Client: How does a small protein hold on to a surface that mixes greasy side chains, charged groups and a strand whose backbone can take hydrogen bonds? That is the problem posed by this site on dipicolinate synthase subunit A from Eubacteriales.

The target sequence is: MFRRGYTANAPPTAEGAVQIAMEELPITLQGARVLVIGYGRVGRLVAHRFAAMGAKVSVAARKFSDLAWAEAMGYGVEQTGALVGWLCAYDLVVNTVPARVLSEKELRDLKPGCLVMDLASKPGGAGMGFG

The starting minibinder, of 75 residues, is: MTKEEQEARQEILEEIIADLEREYGESIDYEPLTEANLSGNPAAAVRFTLDGDTYTLIRTAGDGVNILIVKEEEQ

Backbone model:
């Protein structure tokens, strides 16, 4: 049975992230290692959608309660303050927090070919790797 | 590509360059790319180098996924 999954406004960002990942990654999502930074409303949807596609999902968050819920869902968990040294494990990193969590040192820790998406939607300033 | 789309792309490109220069200095090694597409929205892309590593940044004016960064593979 197909349920009408057209509620395009509720999770359009998470669906968009999956679409872009399928278009841009050189590998399939099945078995891809995905780090989701943040576990609020968007982060939970993103993690769920990638896991549904067969990705190996980990969540990085600051709050213990967020990490506990992510772990209960079967995701790997990471601390956002200690990402350097671990980012090289991921094929895809998806940021959902409106803070600067990926500075120059995090960018250097990425493995070659890694794709980073920023879903936090602040043009110009808050974003990707700029400290 | 329409004139409006070219103007939007140019504005995005200027934002990328301003951010790169703000974060890494005006001497940062970068190269604007001539074509960039992201899900049918006007986009701009810049290749830049930090300490020997090369990255491509793609940015769009649309909602949703606004910034995409690829760490390039070494040749």
């Amino acid at each position: 049975m197909f349920r009408r999954g057209y509620t395009a406004n509720a999770p359009p960002t998470a669906e968009g992230a999956v679409q872009i990942a399928m278009e841009e990654l050189p590998i399939t999502l099945q078995g891809a290692r995905v780090l989701v930074i943040g576990y609020g409303r968007v982060g939970r949807l993103v993690a769920h959608r990638f896991a549904a596609m067969g990705a190996k999902v980990s969540v990085a968050a600051r709050k213990f309660s967020d990490l506990a819920w992510a772990e209960a869902m079967g995701y790997g968990v990471e601390q956002t303050g200690a990402l350097v040294g671990w980012l090289c494990a991921y094929d895809l990193v998806v940021n959902t927090v409106p803070a600067r969590v990926l500075s120059e040192k995090e960018l250097r820790d990425l493995k070659p070919g890694c794709l980073v998406m920023d879903l936090a939607s602040k043009p110009g300033g808050a974003g990707m790797g700029f400290g | 590509m329409t004139k409006e789309e070219q103007e939007a792309r140019q504005e995005i490109l200027e934002e990328i360059i301003a951010d790169l220069e703000r974060e890494y200095g005006e001497s940062i090694d970068y190269e604007p790319l001539t074509e960039a597409n992201l899900s049918g929205n006007p986009a701009a892309a810049v290749r830049f180098t930090l300490d020997g590593d090369t990255y491509t940044l793609i940015r769009t004016a649309g909602d949703g996924v606004n910034i995409l960064i690829v760490k390039e593979e070494e040749q």

Consultant: Every structure and binding effect we discuss is computed rather than measured. At the start, the binder's fifth strand pairs with the target strand running from Gly113 to Asp118, while nearby binder side chains reach the target helices carrying Ile20 and Leu107. Each candidate is compared with the incumbent, the best design so far.

Client: Binder Ile67, in the fifth strand, makes a backbone hydrogen bond with target Asp118 and rests against Asp118 and Met128. Would you expect p.Ile67Leu to destabilise the complex?

Consultant: No, the complex is likely stabilised, and this candidate becomes the incumbent. Leucine keeps the Asp118 interactions but leaves Met128 as the binder shifts. Moving the side chain's branch away from the backbone may ease the fit, though the contacts alone don't explain the gain.

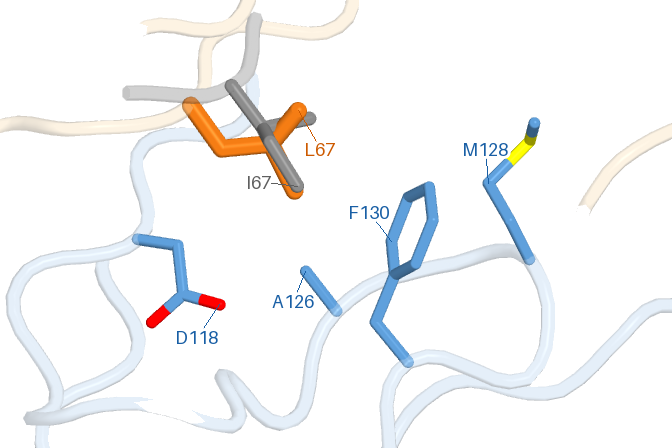
The p.Ile67Leu swap, with the old side chain gray, the new one orange, and target Asp118, Met128 and Phe130 blue. Only one of the repeated predictions is pictured each time, with dashes for its possible hydrogen bonds; a bond that most other predictions lack is treated as absent in the text.

Client: Binder Leu67 now lies against target Asp118. Hypothetically, would p.Leu67Arg make binding worse or better?

Consultant: Worse, by prediction, so leucine stays. Arginine forms a salt bridge with Asp118 and reaches target Phe130, but the pose moves, costing packing at target Arg108 and Ala17. The charge pair probably cannot repay that disturbance.

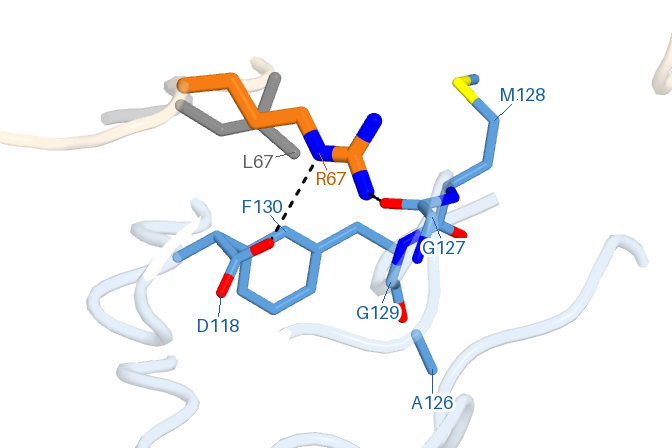
The p.Leu67Arg swap beside target Asp118, Met128 and Phe130.

Client: Binder Leu57, in the fourth strand, touches target Met128. Might you tell me if p.Leu57Phe makes a weaker binder?

Consultant: Yes, a weaker binder is predicted. The ring meets target Phe130 instead, and although the shifted binder gains contacts elsewhere, its Leu67 loses both hydrogen bonding and packing with target Asp118. The added bulk may pry at the strand pairing.

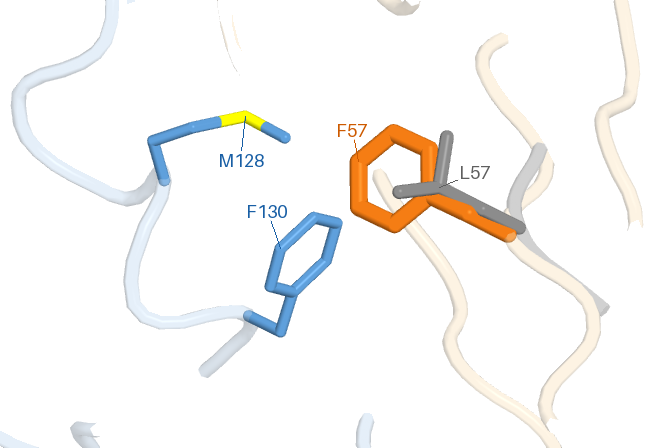
The p.Leu57Phe swap with target Met128 and Phe130.

Client: Binder Leu20, in the first helix, also touches target Met128. Would you expect p.Leu20Tyr to destabilise the complex?

Consultant: No, stability likely stays the same, and the incumbent stands. Tyrosine settles against target Phe130. The binder repositions, gaining packing at target Leu107 and Phe130 while losing some at Arg108, which may amount to an even trade.

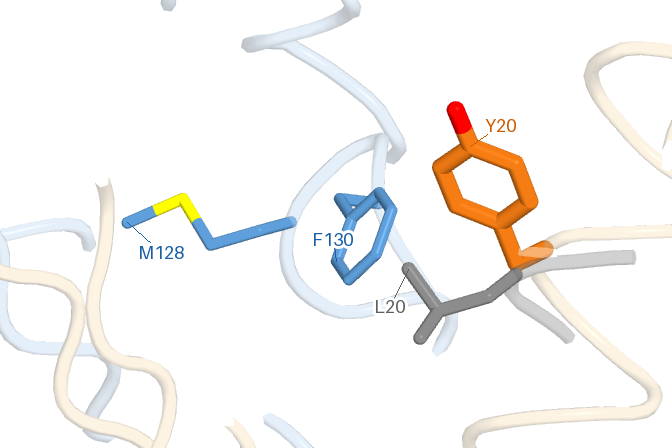
The p.Leu20Tyr swap with target Met128 and Phe130.

Client: Binder Ile69, in the fifth strand, pairs its backbone with target Val116, and binder Glu73, in the following loop, lies against target Pro112 and Gly113. Would p.Ile69Asn with p.Glu73Phe make binding worse or better?

Consultant: Far worse, the prediction says. No reliable pose emerges, so there are no new contacts to describe. A polar asparagine may suit this greasy stretch poorly, but either swap could be responsible.

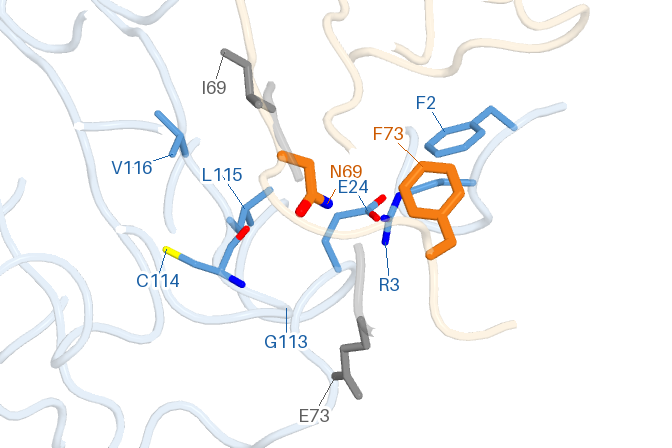
The p.Ile69Asn and p.Glu73Phe variant laid onto the earlier design's pose, with target Gly113, Cys114, Leu115 and Val116.

Client: In the binder's loops, Gly40 has no lasting target contact, while Val65 nestles among target Ala17, Ile20, Met117 and Leu119. I wonder whether p.Gly40Asn with p.Val65Tyr weakens binding.

Consultant: Yes, weaker binding is expected. The pose shifts, and of those partners tyrosine keeps only Leu119. It is plausibly too large for the hydrophobic patch that valine fits, though the other swap may contribute.

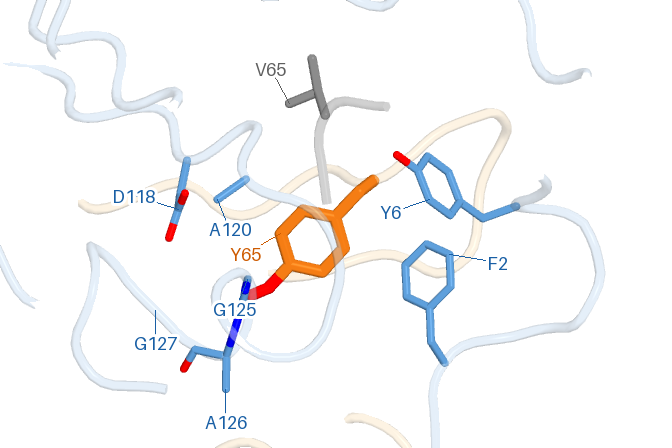
The p.Val65Tyr swap with target Phe2, Tyr6, Asp118 and Ala120.

Client: Binder Glu15, in the first helix, makes no steady contact, and Ile69 has its backbone bond to target Val116. Would p.Glu15Asn with p.Ile69Leu destabilise the complex?

Consultant: No, it is likely stabilised, and both swaps enter the incumbent. Leu69 keeps the bond and adds packing against target Leu107 and Val116. In the adjusted pose, binder Lys71 also hydrogen-bonds to the Leu107 backbone. Asn15 still makes no steady contact, so leucine's hydrophobic fit is the likelier explanation, although it is not isolated.

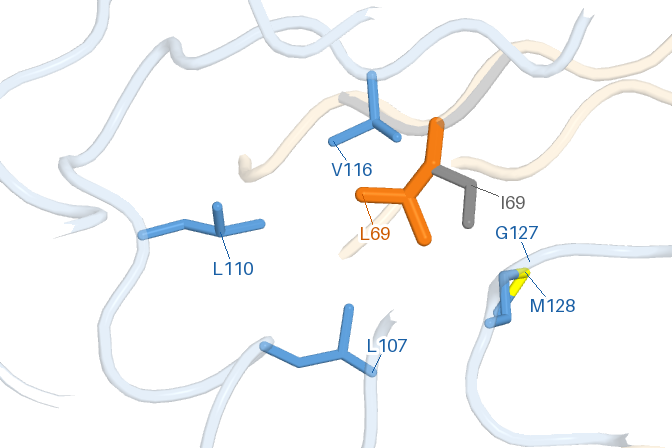
The p.Ile69Leu swap with target Leu107, Leu110 and Val116.

Client: Binder loop residue Asp51 forms a salt bridge with target Arg108 but sits near the like-charged Glu104. Binder Val70, in the fifth strand, grazes target Cys114 and Leu115. Hypothetically, is binding worse or better with p.Asp51Arg and p.Val70Arg?

Consultant: Neither, as modelled, so neither is kept. Arg51 bridges to Glu104 instead, while Arg70 bonds to the backbone of target Glu24 and leans on Leu115. Binder Lys71 loses its bond to target Leu107, so gains and losses may cancel.

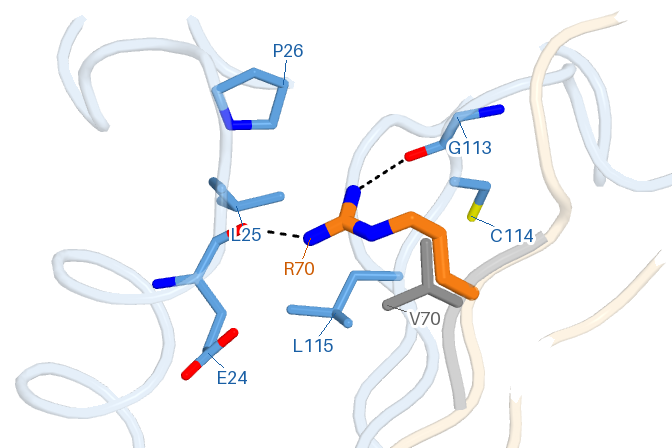
The p.Val70Arg swap with target Glu24, Cys114 and Leu115.

Client: Might p.Asp51Arg alone, giving up the aspartate's bridge to target Arg108, make a weaker binder?

Consultant: Not weaker, just equivalent in the prediction, and Asp51 stays. Arginine lies against target Glu104 and Arg108, attracted by the first and repelled by the second. With opposite charges side by side, either binder charge seems to get a similar bargain.

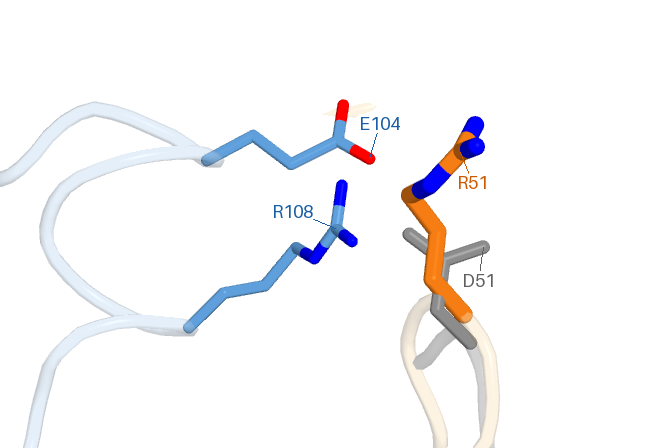
The p.Asp51Arg swap with target Glu104 and Arg108.

Client: Binder Tyr55, in the fourth strand, presses against target Leu107 and hydrogen-bonds to its backbone. Would you expect p.Tyr55Val to destabilise the complex?

Consultant: Yes, it is likely destabilised, and severely. Valine holds no steady contact, the pose shifts, and binder Lys71 comes off target Pro112. Tyrosine offers a long aromatic surface tipped with a hydroxyl, and losing both reach and hydrogen bonding probably explains the drop.

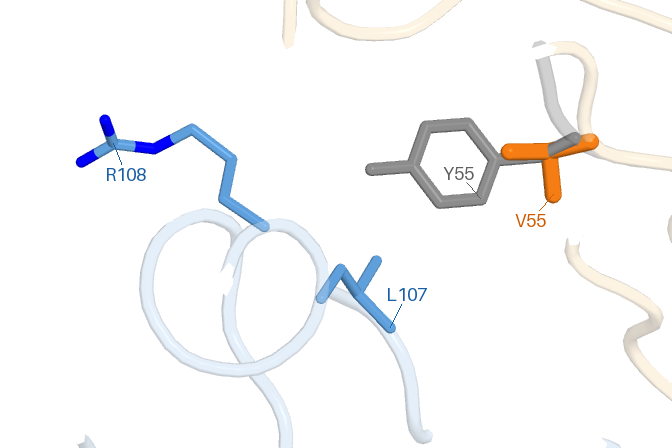
The p.Tyr55Val swap with target Leu107 and Arg108.

Client: Binder Glu73 rests on target Pro112 and Gly113. Would p.Glu73Ile make binding worse or better?

Consultant: Worse, as computed. Isoleucine touches the same residues, and binder Asp19 even gains contact with target Met128, so the contacts don't explain it. This position near the chain's end may simply suit a well-hydrated side chain of glutamate's length.

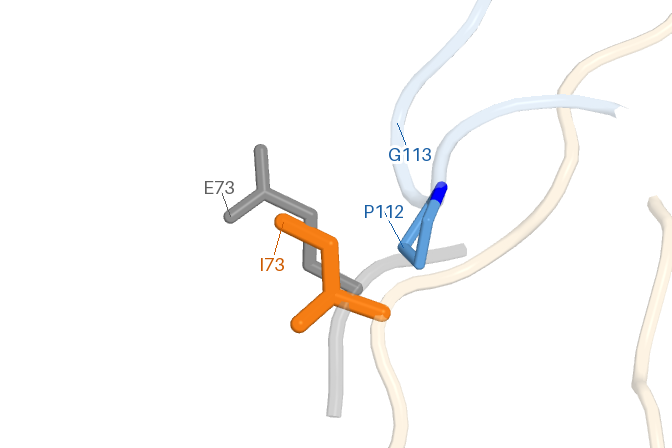
The p.Glu73Ile swap with target Pro112 and Gly113.

Client: Binder Glu23, in the first helix, has no steady contact in the incumbent, and Asp51 bridges to target Arg108. I was wondering if p.Glu23Arg with p.Asp51Arg makes a weaker binder.

Consultant: Yes, it is predicted to be weaker. Arg23 bonds to the backbone of target Gly131 and Arg51 bridges to target Glu104, but binder Tyr24 leaves Glu104 and binder Asn66 loses its backbone bond to target Asp118. Since p.Asp51Arg alone is neutral, Arg23 is the probable cause, at least in this combination.

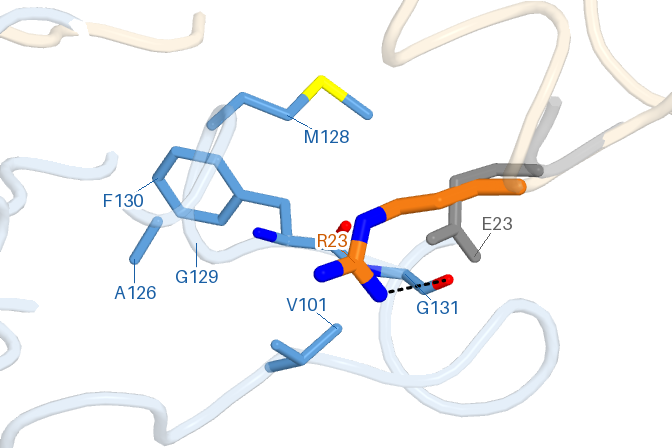
The p.Glu23Arg swap with target Val101, Phe130 and Gly131.

Client: Binder Leu38, in the second strand, just brushes target Ile20, and Glu73 sits against target Pro112 and Gly113. Would p.Leu38His with p.Glu73Asp destabilise the complex?

Consultant: Yes, it is likely destabilised. His38 meets target Gly5, and the shorter Asp73 trades its packing for a bond to the Gly113 backbone. The binder shifts, losing the bonds from its Asn66 to target Asp118 and its Lys71 to target Leu107. That rearrangement may be the cost, but I can't assign it to one swap.

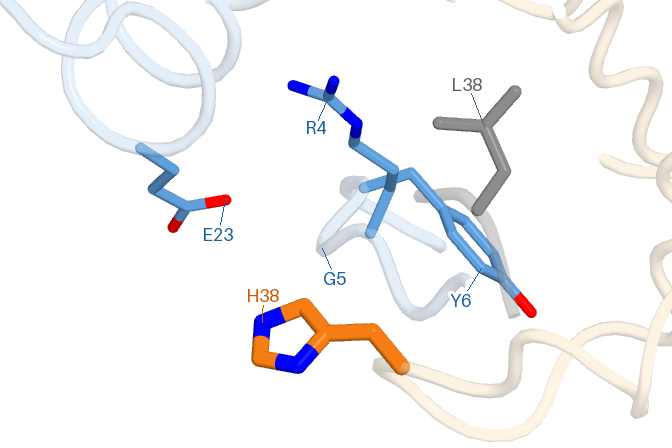
The p.Leu38His swap, with the old binder laid onto the new pose, near target Arg4, Gly5 and Tyr6.

Client: Binder Asp19, in the first helix, has no lasting contact, and Leu50, in the third strand, touches target Glu104. Hypothetically, would p.Asp19Tyr with p.Leu50His be worse or better?

Consultant: Worse, by prediction. Tyr19 reaches target Met128 and His50 adds a hydrogen bond to Glu104, while binder Asn66 loses its bond to target Asp118. New polar contacts must repay the cost of shedding water and may not do so here, but the cause is unclear.

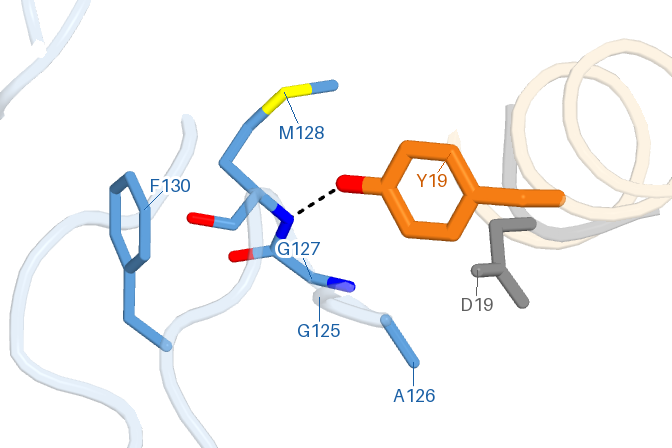
The p.Asp19Tyr swap with target Ala126, Met128 and Phe130.

Client: Binder loop residue Thr60 makes no steady contact, and Asn66, opening the fifth strand, has that backbone bond to target Asp118. Might p.Thr60Ser with p.Asn66Pro weaken binding?

Consultant: It is modelled as no weaker, just equivalent, so the incumbent stays. Ser60 remains without a steady partner. Proline loses the bond but covers target Ile20, Met117 and Leu119, as binder Val65 withdraws from much of that patch. Proline may be standing in for valine, and the Asn66 bond appears replaceable.

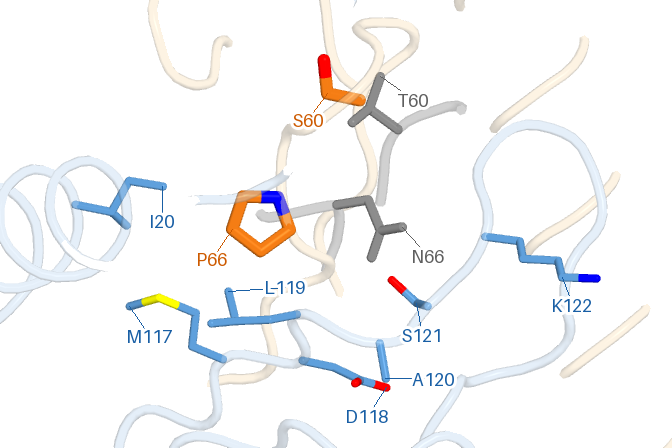
The p.Asn66Pro and p.Thr60Ser swaps with target Ile20, Met117, Asp118 and Leu119.

Client: Binder Leu69 fits against target Leu107 and Val116, while loop residue Glu72 only skims target Pro112 and Gly113. Would you expect p.Leu69Val with p.Glu72Asn to destabilise the complex?

Consultant: Yes, likely by a large margin. Val69 keeps the backbone bond but exchanges that packing for target Phe130, and binder Lys71 loses its bond to Leu107. Asn72 stays as marginal as before. I suspect valine's shorter reach, although the swaps come together.

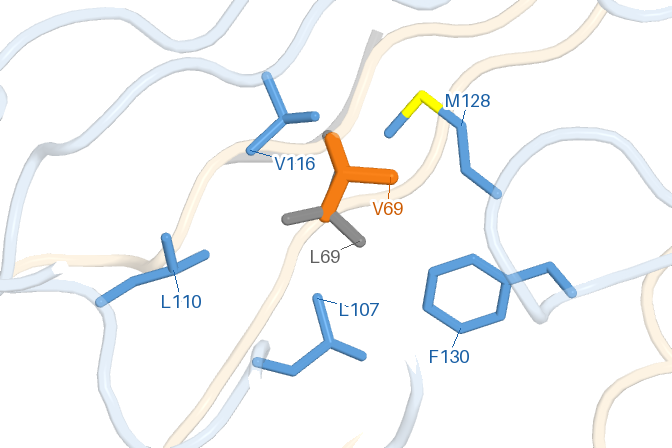
The p.Leu69Val swap with target Leu107, Val116 and Phe130.

Client: Binder Gly64, in a loop, lightly touches target Thr13, Asp118 and Leu119. Would p.Gly64Ser make binding worse or better?

Consultant: Worse, as computed. Serine only grazes target Pro11, Asp118 and Leu119. Binder Leu38 gains packing on target Ile20, while binder Asn66 loses its bond to Asp118. Glycine permits backbone angles that other residues resist, and the loop may need that freedom.

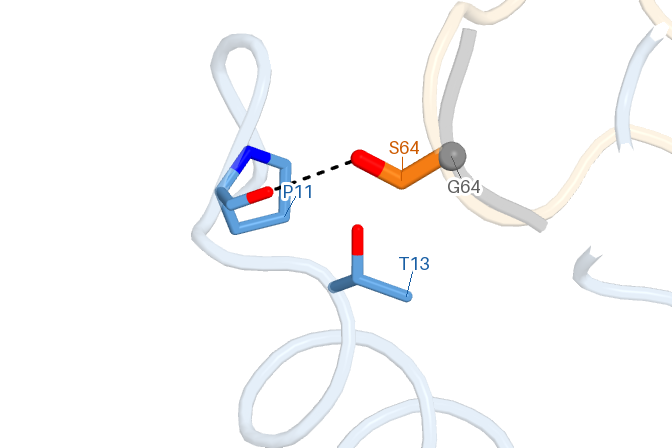
The p.Gly64Ser swap with target Pro11 and Thr13.

Client: Binder Asn66 bonds to target Asp118, and Leu69 lies against target Leu107 and Val116. I wonder whether p.Asn66Tyr with p.Leu69Ile makes a weaker binder.

Consultant: Yes, a weaker one is expected. Tyr66 gives up the bond and lies against target Ser121 and Lys122. Ile69 keeps its backbone pairing but, like valine, packs against target Phe130 instead of Leu107 and Val116. Branching next to the backbone seems ill suited there, though Tyr66 may share the blame.

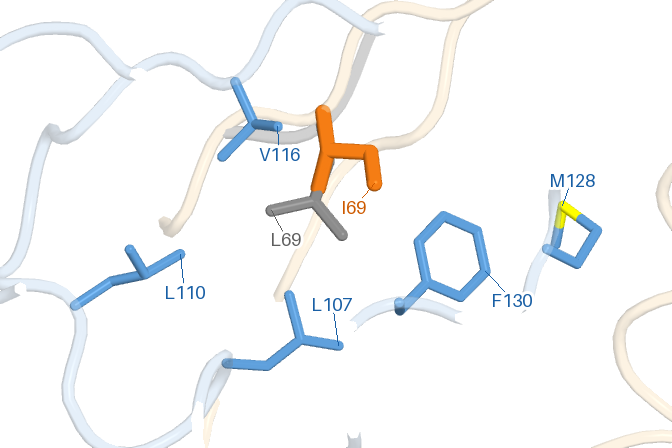
The p.Leu69Ile swap with target Leu107, Val116 and Phe130.

Client: Binder Asp53, in the fourth strand, brushes target Arg108, and Leu68, in the fifth, sits among target Ile20, Leu115 and Met117. Would p.Asp53Ala with p.Leu68Val destabilise the complex?

Consultant: Yes, it is likely destabilised. Ala53 has no steady contact, and Val68 retains only Leu115. The shifted binder also loses its Asn66 bond to target Asp118 and its Glu73 packing on target Pro112. Valine probably underfills the hydrophobic patch, but its effect isn't separated from alanine's.

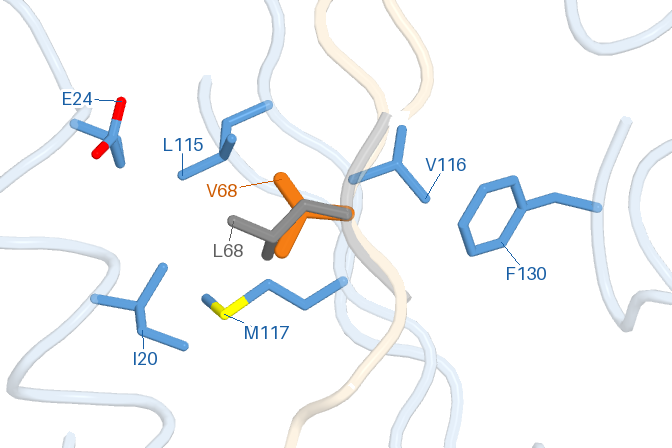
The p.Leu68Val swap with target Ile20, Leu115 and Met117.

Client: Which design comes out best overall?

Consultant: The incumbent carrying p.Glu15Asn, p.Ile67Leu and p.Ile69Leu. It is predicted to bind better than the start, with a confidently modelled interface.

Its sequence is: MTKEEQEARQEILENIIADLEREYGESIDYEPLTEANLSGNPAAAVRFTLDGDTYTLIRTAGDGVNLLLVKEEEQ

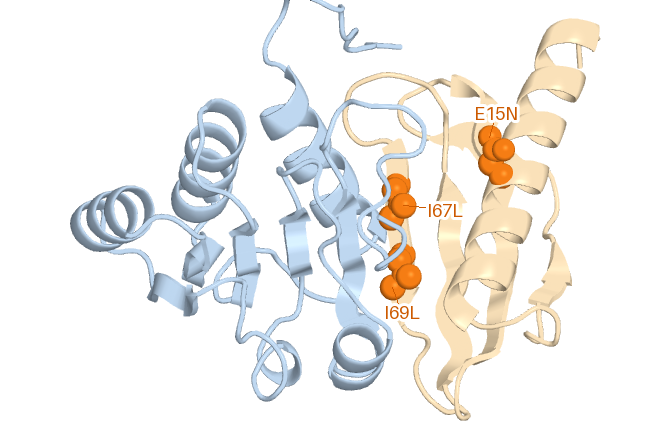
The whole final complex, with the target pale blue, the binder pale orange, and side chains that differ from the start as orange spheres.

Client: So what does this target want from a binder?

Consultant: The predictions favor a strand paired with the target's backbone from Gly113 to Asp118, carrying leucines at binder positions 67, 68 and 69. Leu67 lies on target Asp118, Leu68 covers Ile20, Leu115 and Met117, and Leu69 reaches Leu107 and Val116. The evidence is direct at 67 and comes from paired swaps at 68 and 69.

Around that strand, they favor binder Tyr55 for packing and hydrogen bonding at target Leu107, and a compact nonpolar residue such as Val65 over target Ile20 and Leu119. They also favor keeping binder Gly64, Leu57 and Glu73. Binder Lys71 bonds extensively to the target backbone, though no swap tests it.

They disfavor shortening the binder's side chains at 55, 68 or 69, adding aromatic bulk at 57 or 65, and placing arginine at 67 or, probably, 23. Either charge is tolerated at 51. Added salt bridges and hydrogen bonds bring no dependable predicted gain here, and side chains that fit the hydrophobic patches without disturbing the paired strands appear to matter more.